# An antibody Fv against an EfeO-type cupredoxin-like domain

A phenylalanine sitting in a loop, directly after a pair of aspartates, was the most distinctive residue of this site. The target was an EfeO-type cupredoxin-like domain-containing protein from Azospirillum, and the binder was an antibody Fv. Every structure and binding effect described here was computed, and none was measured, however plausible it may look.

Target: MSAAASPTLAGDDPSFIIEFNDGTMSPQRLEVPADTRFELRLVNKGRTPAEFESLPLRKEKVLAPESESFMVIKGLDPGEYPFFDDFHPEAPPAVLVAK

Starting Fv: VH: EVQLVQSGPEVKKPGASIKVSCRASGYTFTDYAMTWVRQAPGQGLEWMGWILPLIDYTNSAQKFQGRVTMTTDTSTSTAYMEVRSLRSDDTAVYYCARRKLGFRGLDGLDYWGQGTLVTVSS VL: DIVMTQSPLSLPVTLGQPASISCRSSRGLYSPFRGNGLNWFQQRPGQSPRRLIHNASIRSSGVPDRFSGSGSRTDFTLKISRVEAEDVGVYYCMQNFGQPITFGQGTKVEIK

Co-folded model of the target and the binder:
């Protein structure tokens, strides 16, 4: 390892996890820091596809069954940012809460 | 311009299989699901299933599970649908149609192929 | 599966007169994030289906403004304000709210 690189500096962004499971999303309410860059990890534990889709964030990502992915979110104004799983339209939406 | 061009008509005997192709152009193939719908002579539209090329995931109607296989070749932007163990009541026009992923209220089978007549007779 | 029921199944019409087709779903198709998952298609004799309306009321590109859609939740209507000879064909409603997607039985429109 180069003496110049710090693992803490390279991975300092806060990281949050959303799990999908065949029509459920956990947590339903996720608090994230406002005005802060963070990583959002998306984990599909289900046997069907899932999708993170948020209209106010203008973000979407399709997840294969039993897969993981991530996205980086650049500084959100304080507020609520609902998201839903387009492959499971009867599922209740969840929300990111930036504080 | 978006186009979905299907393979030509075929005549098959009972017990054979058929593989219908649907070549897509004019859009990013992996941004859309490809849906298969059939129409028996004089009848309505019957959903068969769909494939998501982005993740190679398929879902088919229960009546077709076990005898229908859907695949894609993303290098040629082509979807395929195969029906095995054909019966005379599988005689129909088979359509491909695309469905946009993830965009609310504006998607749903917006472009259709020209249809492929498959006739199953002894 | 969500059952889509059209009425009438046969609709003889007079040129220049209005026409109306009803579609009812076995459950609600509305979501605050998706709108109404209800679509209308026209199939002229010998042709592929063509989408006319999506989200219950939004006309697709290139569709004449004599076609309009209305309704919500379980009850939907397609209207043709002034029927033209080219409007002959079978009209289908379709829901894309749930899986699997499902179609109504079709309404055959013909000039009497």

Binder residues carry H: or L: for the heavy or light chain, numbered sequentially along each, and target residues have no prefix. Each trial was made on, and compared with, the parent sequence, meaning the best design up to that point. The starting Fv could not be placed reliably on the target.

## CDR-L3 and CDR-H2

The binder bearing L:F97→Y was predicted to engage the target less tightly than the parent sequence did. The edit added a hydroxyl to an aromatic ring in CDR-L3. Neither version settled into a trustworthy binding mode, so no contact could explain the difference, and the phenylalanine stayed.

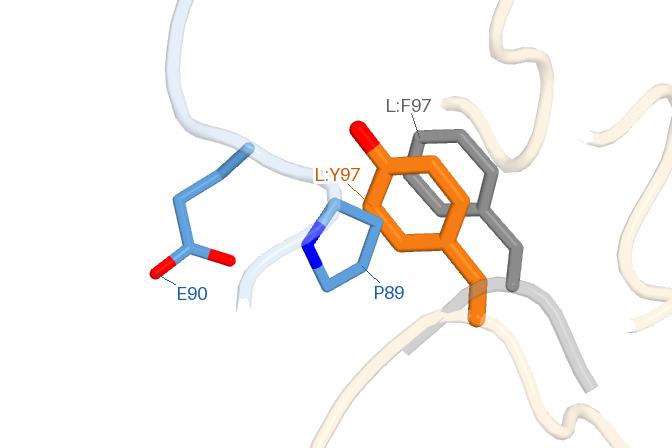
L:F97→Y near target P89 and E90, with the old side chain in gray, the new one in orange and target residues in blue. Only one of the repeated predictions is pictured each time, with dashes for its possible hydrogen bonds; a bond that most other predictions lack is treated as absent in the text.

The H:L52→I variant outperformed the parent sequence in predicted binding and replaced it. The complex now had a credible arrangement, with this CDR-H2 isoleucine against the ring of F87. Isoleucine is as hydrophobic as leucine but branches closer to the backbone, which may have suited that ring, although the leucine offered no dependable geometry for comparison.

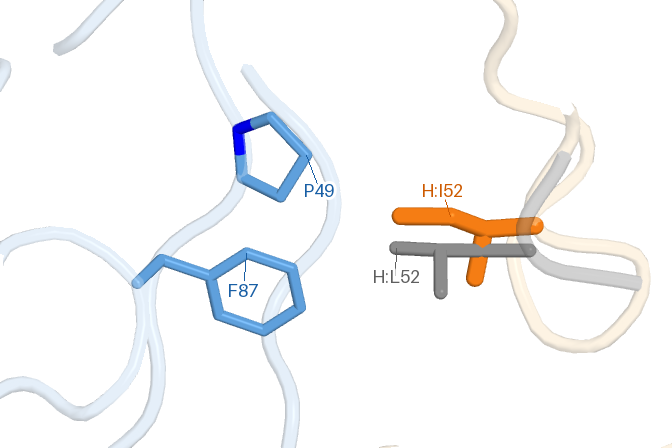
H:L52→I with target P49 and F87.

When H:I55→V modified the binder, its computed affinity fell. The isoleucine, also in CDR-H2, had rested on a nonpolar patch formed by P49, V62 and A64, and with valine the placement of the Fv became uncertain again. Being a carbon shorter, valine probably filled the patch less well. The edit was dropped.

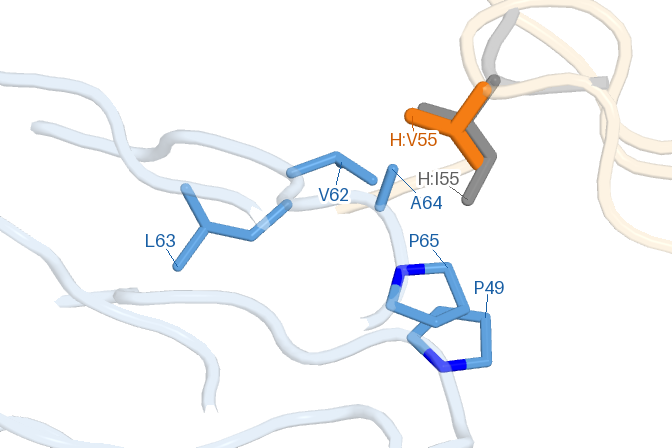
H:I55→V with target P49, V62, L63, A64 and P65.

## CDR-H3 and CDR-L1 around the D86 loop

With H:F103→H in place, predicted binding was stronger than for the parent sequence, and the edit was kept. The CDR-H3 phenylalanine had hydrogen-bonded to D86 through its backbone, whereas the histidine only grazed that residue. The contacts therefore did not account for the gain, though a smaller, polar ring might be more comfortable beside a carboxylate.

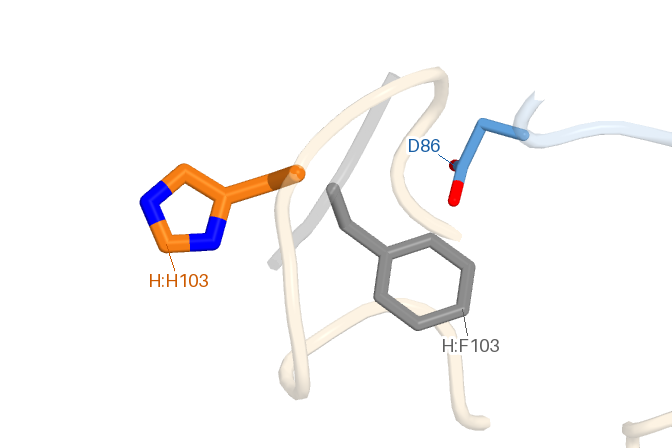
H:F103→H with target D86.

After H:R104→P, the binder showed a loss in computed affinity. The arginine had made no lasting contact, while the proline lay against E53 and F84. That extra contact did not pay off, perhaps because proline restricted the CDR-H3 backbone or removed a positive charge near acidic residues. Arginine was retained.

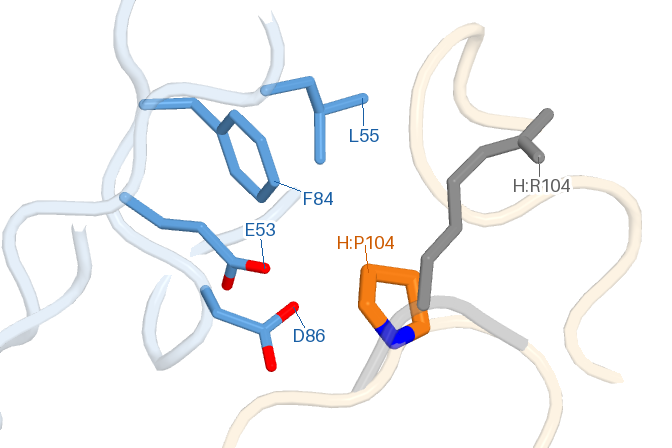
H:R104→P with target E53, L55, F84 and D86.

The binder bearing L:S31→A was predicted to hold the target more tightly and became the parent sequence. The CDR-L1 serine had touched P89 and hydrogen-bonded to its backbone, and alanine kept only the nonpolar contact. Meanwhile L:P32 came to rest on P93, and the backbone of H:G105 bonded to D86. A methyl group suits a proline ring, and it may have let the neighboring loops seat better.

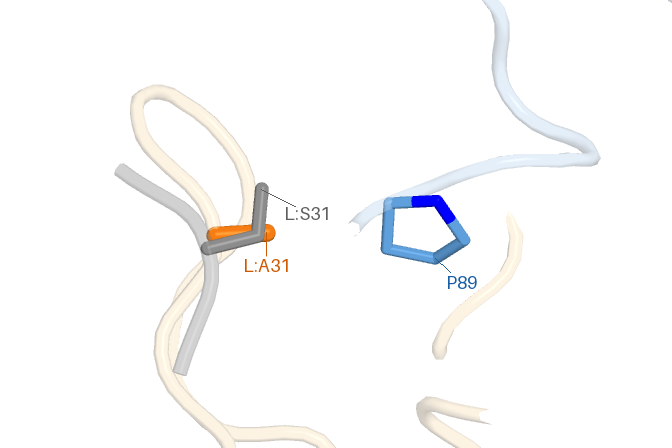
L:S31→A with target P89.

The H:K100→P/L:R34→Q/L:N96→V variant surpassed the parent sequence in modelled binding, and all three edits went forward. Neither H:100 in CDR-H3 nor L:96 in CDR-L3 held a steady contact before or after. In CDR-L1, L:R34 had lain against F84 and P89, bonded to the backbone of D85 and P89, and formed a salt bridge with D86. The glutamine kept only the F84 contact and added a hydrogen bond to the D86 backbone.

Elsewhere, H:I52 reached P49 and H:H103 both touched and hydrogen-bonded to E53, while H:G105 lost its bond to D86. The salt bridge was evidently dispensable in this combination, but no single edit could be credited with the gain.

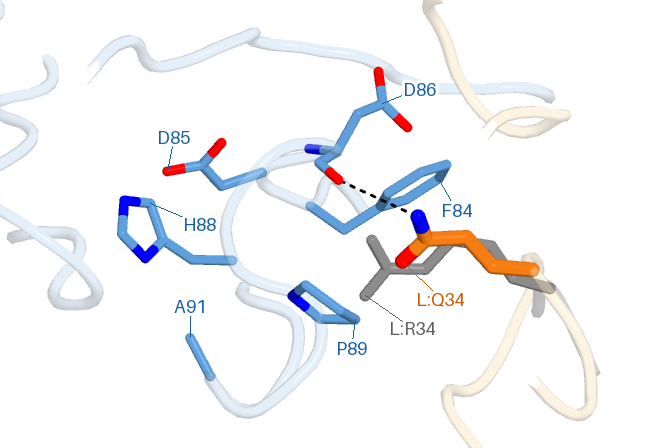
L:R34→Q with target F84, D85, D86, H88, P89 and A91.

## CDR-L2

When L:S60→D was introduced, predicted affinity held about steady. Neither residue at this CDR-L2 position engaged the target, which probably explained why the added charge mattered so little. The backbone bond from H:H103 to D86 disappeared without an evident cost. The parent sequence was left unchanged.

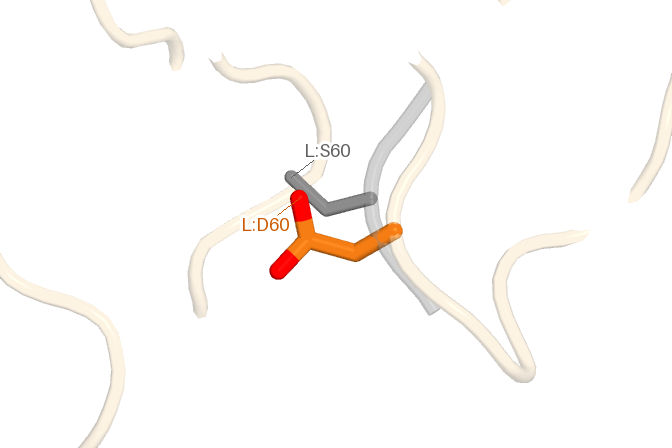
L:S60→D, with no target residue close enough to be drawn.

## The faces around F84 and F87

With H:I52→L/L:P32→S/L:F33→L in place, computed binding was far weaker than for the parent sequence, and the set was discarded. Leucine at H:52 still met P49 and F87. In CDR-L1, serine only brushed P93, where proline had sat against it. L:F33 had spanned L55, P82, F84 and P93, but leucine reached just the last two.

H:H103 also left F84 and L:Q34 lost its bond to the D86 backbone, although the backbone of H:G102 gained one to D86. Poorer coverage of the hydrophobic face around F84 was a plausible cause, but the three edits could not be disentangled.

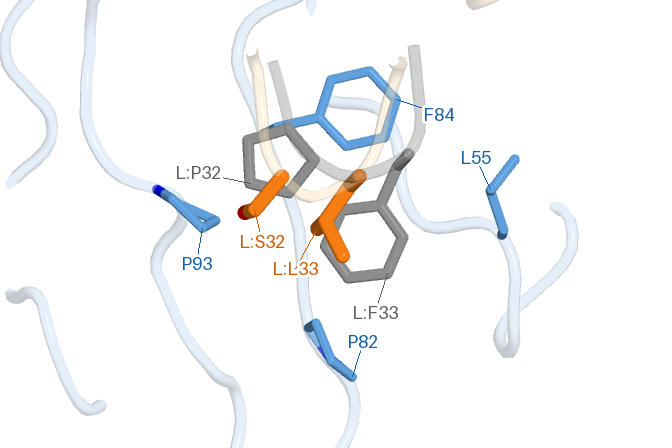
L:F33→L and L:P32→S with target L55, P82, F84 and P93.

After H:R99→L, the binder showed a predicted drop in affinity, so the arginine stayed. Neither side chain made a persistent target contact, yet H:I52 came away from P49, H:H103 from L55 and H:L106 from P89, while L:Q34 gained a hydrogen bond to D86. Such scattered changes suggested that the arginine supported the shape of CDR-H3 from its base.

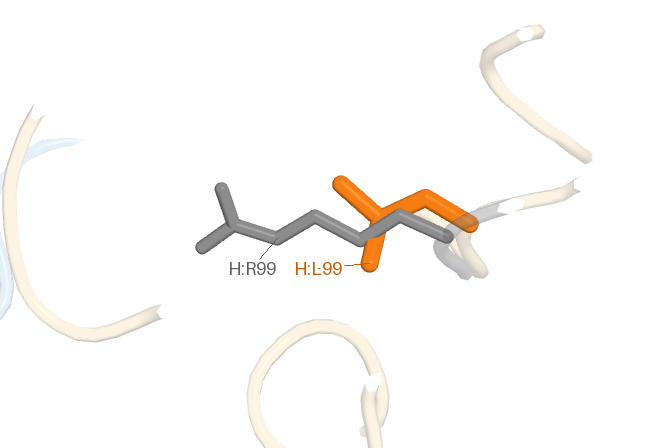
H:R99→L, with no target residue close enough to be drawn.

## The P49 patch and the D86 loop

The binder bearing H:I55→Y was predicted to engage the target far less tightly than the parent sequence did. Of the isoleucine's partners P49, V62 and A64, tyrosine retained only V62. Its neighbors suffered too, with H:I52 leaving P49 and H:L54 leaving V62, and L:Q34 traded its bond to the D86 backbone for another with that residue. The long, flat ring probably displaced CDR-H2 from the patch, and it was not adopted.

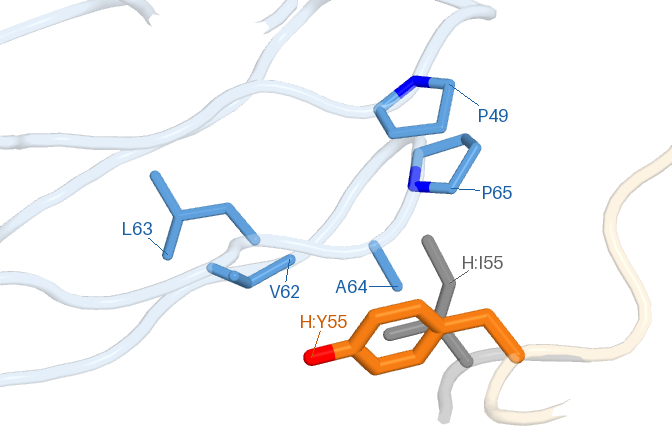
H:I55→Y with target P49, V62, L63, A64 and P65.

The L:Q34→N variant underperformed the parent sequence in computed binding and was set aside. Glutamine had leaned on F84 while bonding to the D86 backbone. Asparagine, with the same amide on a shorter stem, hydrogen-bonded to D86 but made neither original contact. The H:I52 contact with P49 and the L:P32 contact with P93 also went. Glutamine's extra methylene seemed to supply the reach needed for both roles.

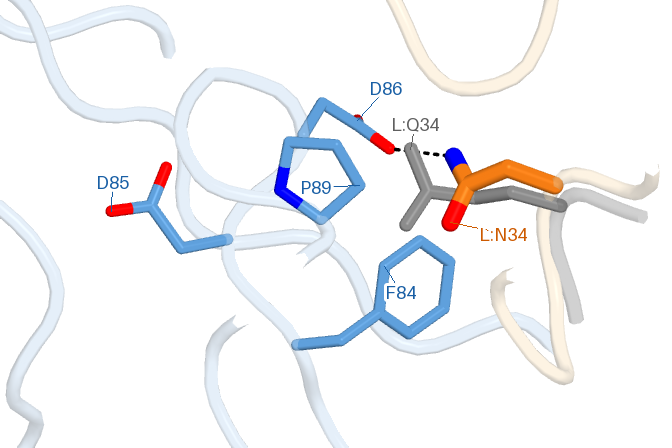
L:Q34→N with target F84, D85, D86 and P89.

When H:G105→R/L:Q99→E/L:I101→D modified the binder, its predicted affinity fell steeply, and none of the edits was kept. The glycine had made no steady contact, whereas arginine bonded to the D86 backbone and lay against F87. The two CDR-L3 positions stayed clear of the target throughout. H:I52 lost P49, and L:Q34 lost its own bond to the D86 backbone. Crowding by the arginine, added negative charge facing an acidic site, or disturbance of CDR-L3 could each have contributed.

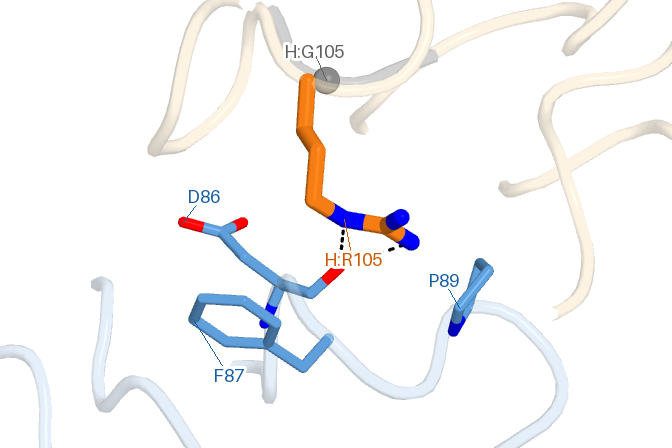
H:G105→R with target D86, F87 and P89.

## The proline-lined edges of the site

With L:F97→L in place, modelled binding was weaker than for the parent sequence, which stood. The phenylalanine had covered P89 and E90, but leucine reached only P89. L:P32 also slipped off P93, and L:Q34 exchanged its bond to the D86 backbone for a different one to D86. Since tyrosine had also done worse, albeit in the starting design, the position appeared to prefer a broad ring without a polar tip.

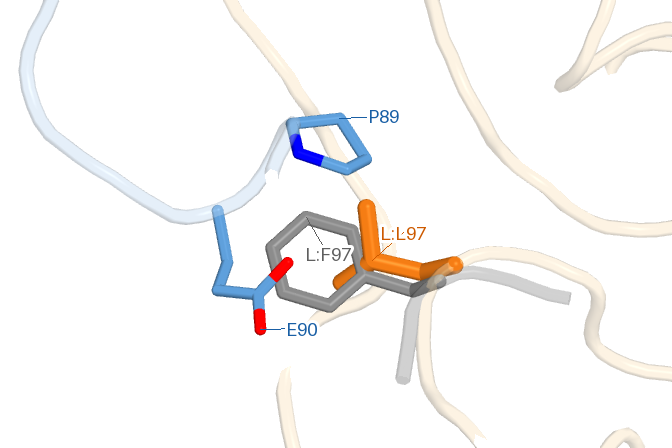
L:F97→L with target P89 and E90.

After H:I55→W, the binder showed a large loss in predicted affinity, and the isoleucine remained. Tryptophan kept P49, V62 and A64 and added L63, while H:Y57 picked up T48. However, H:L54 lost V62, H:H103 lost L55, and L:Q34 again bonded to D86 at the expense of its backbone interaction. Taken with valine and tyrosine, this suggested a close size requirement, with a smaller side chain underfilling the patch and rings pushing other residues out of position.

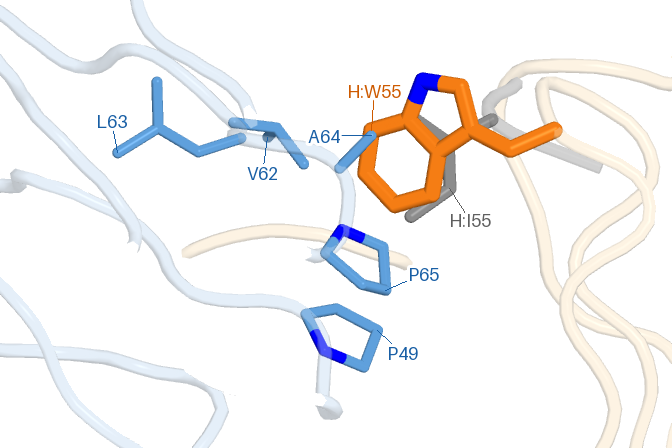
H:I55→W with target P49, V62, L63, A64 and P65.

The binder bearing L:P32→K was predicted to engage the target about as tightly as the parent sequence did, and did not replace it. The proline had rested on P93, while lysine found no stable partner. That contact therefore seemed to contribute little, making this a fairly tolerant position.

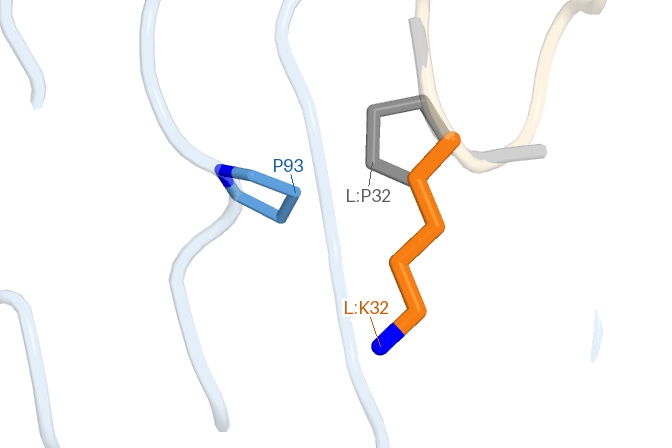
L:P32→K with target P93.

## What the target wants from a binder

The best design carried H:L52→I/H:K100→P/H:F103→H/L:S31→A/L:R34→Q/L:N96→V. Its predicted binding was far better than that of the starting Fv, and its interface was modelled with confidence.

Final Fv: VH: EVQLVQSGPEVKKPGASIKVSCRASGYTFTDYAMTWVRQAPGQGLEWMGWIIPLIDYTNSAQKFQGRVTMTTDTSTSTAYMEVRSLRSDDTAVYYCARRPLGHRGLDGLDYWGQGTLVTVSS VL: DIVMTQSPLSLPVTLGQPASISCRSSRGLYAPFQGNGLNWFQQRPGQSPRRLIHNASIRSSGVPDRFSGSGSRTDFTLKISRVEAEDVGVYYCMQVFGQPITFGQGTKVEIK

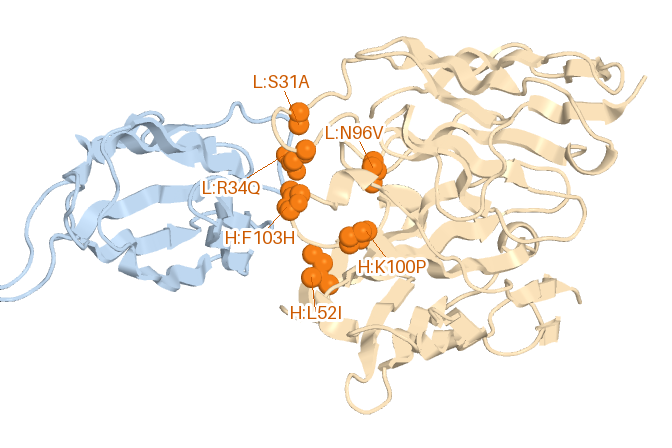
The whole final complex, with the target in pale blue, the binder in pale orange and side chains that differ from the start as orange spheres.

The predictions favored closely fitted hydrophobic side chains on either side of a polar center. On the heavy-chain side, H:W50, H:I52 and H:L101 gathered around F87, while H:L54, H:I55 and H:Y57 covered the surface formed by P49, V62, A64 and P65. Isoleucine was preferred at H:52 and beat every alternative tried at H:55.

On the light-chain side, the predictions favored a small nonpolar residue at L:31 and phenylalanine at L:97, both meeting P89 alongside H:L106. The ring of L:F33 covered the face around F84, although it was never tested alone.

In the center, the models favored hydrogen-bonding groups with suitable reach. H:H103 bonded to E53 and D86 while lying against L55 and F84, the backbone of H:G102 bonded to E51, and glutamine at L:34 bridged F84 and the D86 backbone better than asparagine did.

The predictions argued against rings or a shorter side chain at H:55, and against replacing H:R99 with leucine or H:R104 with proline, even though neither arginine held the target directly. New contacts at an edited position were a poor guide to computed affinity, particularly when established ones were lost elsewhere.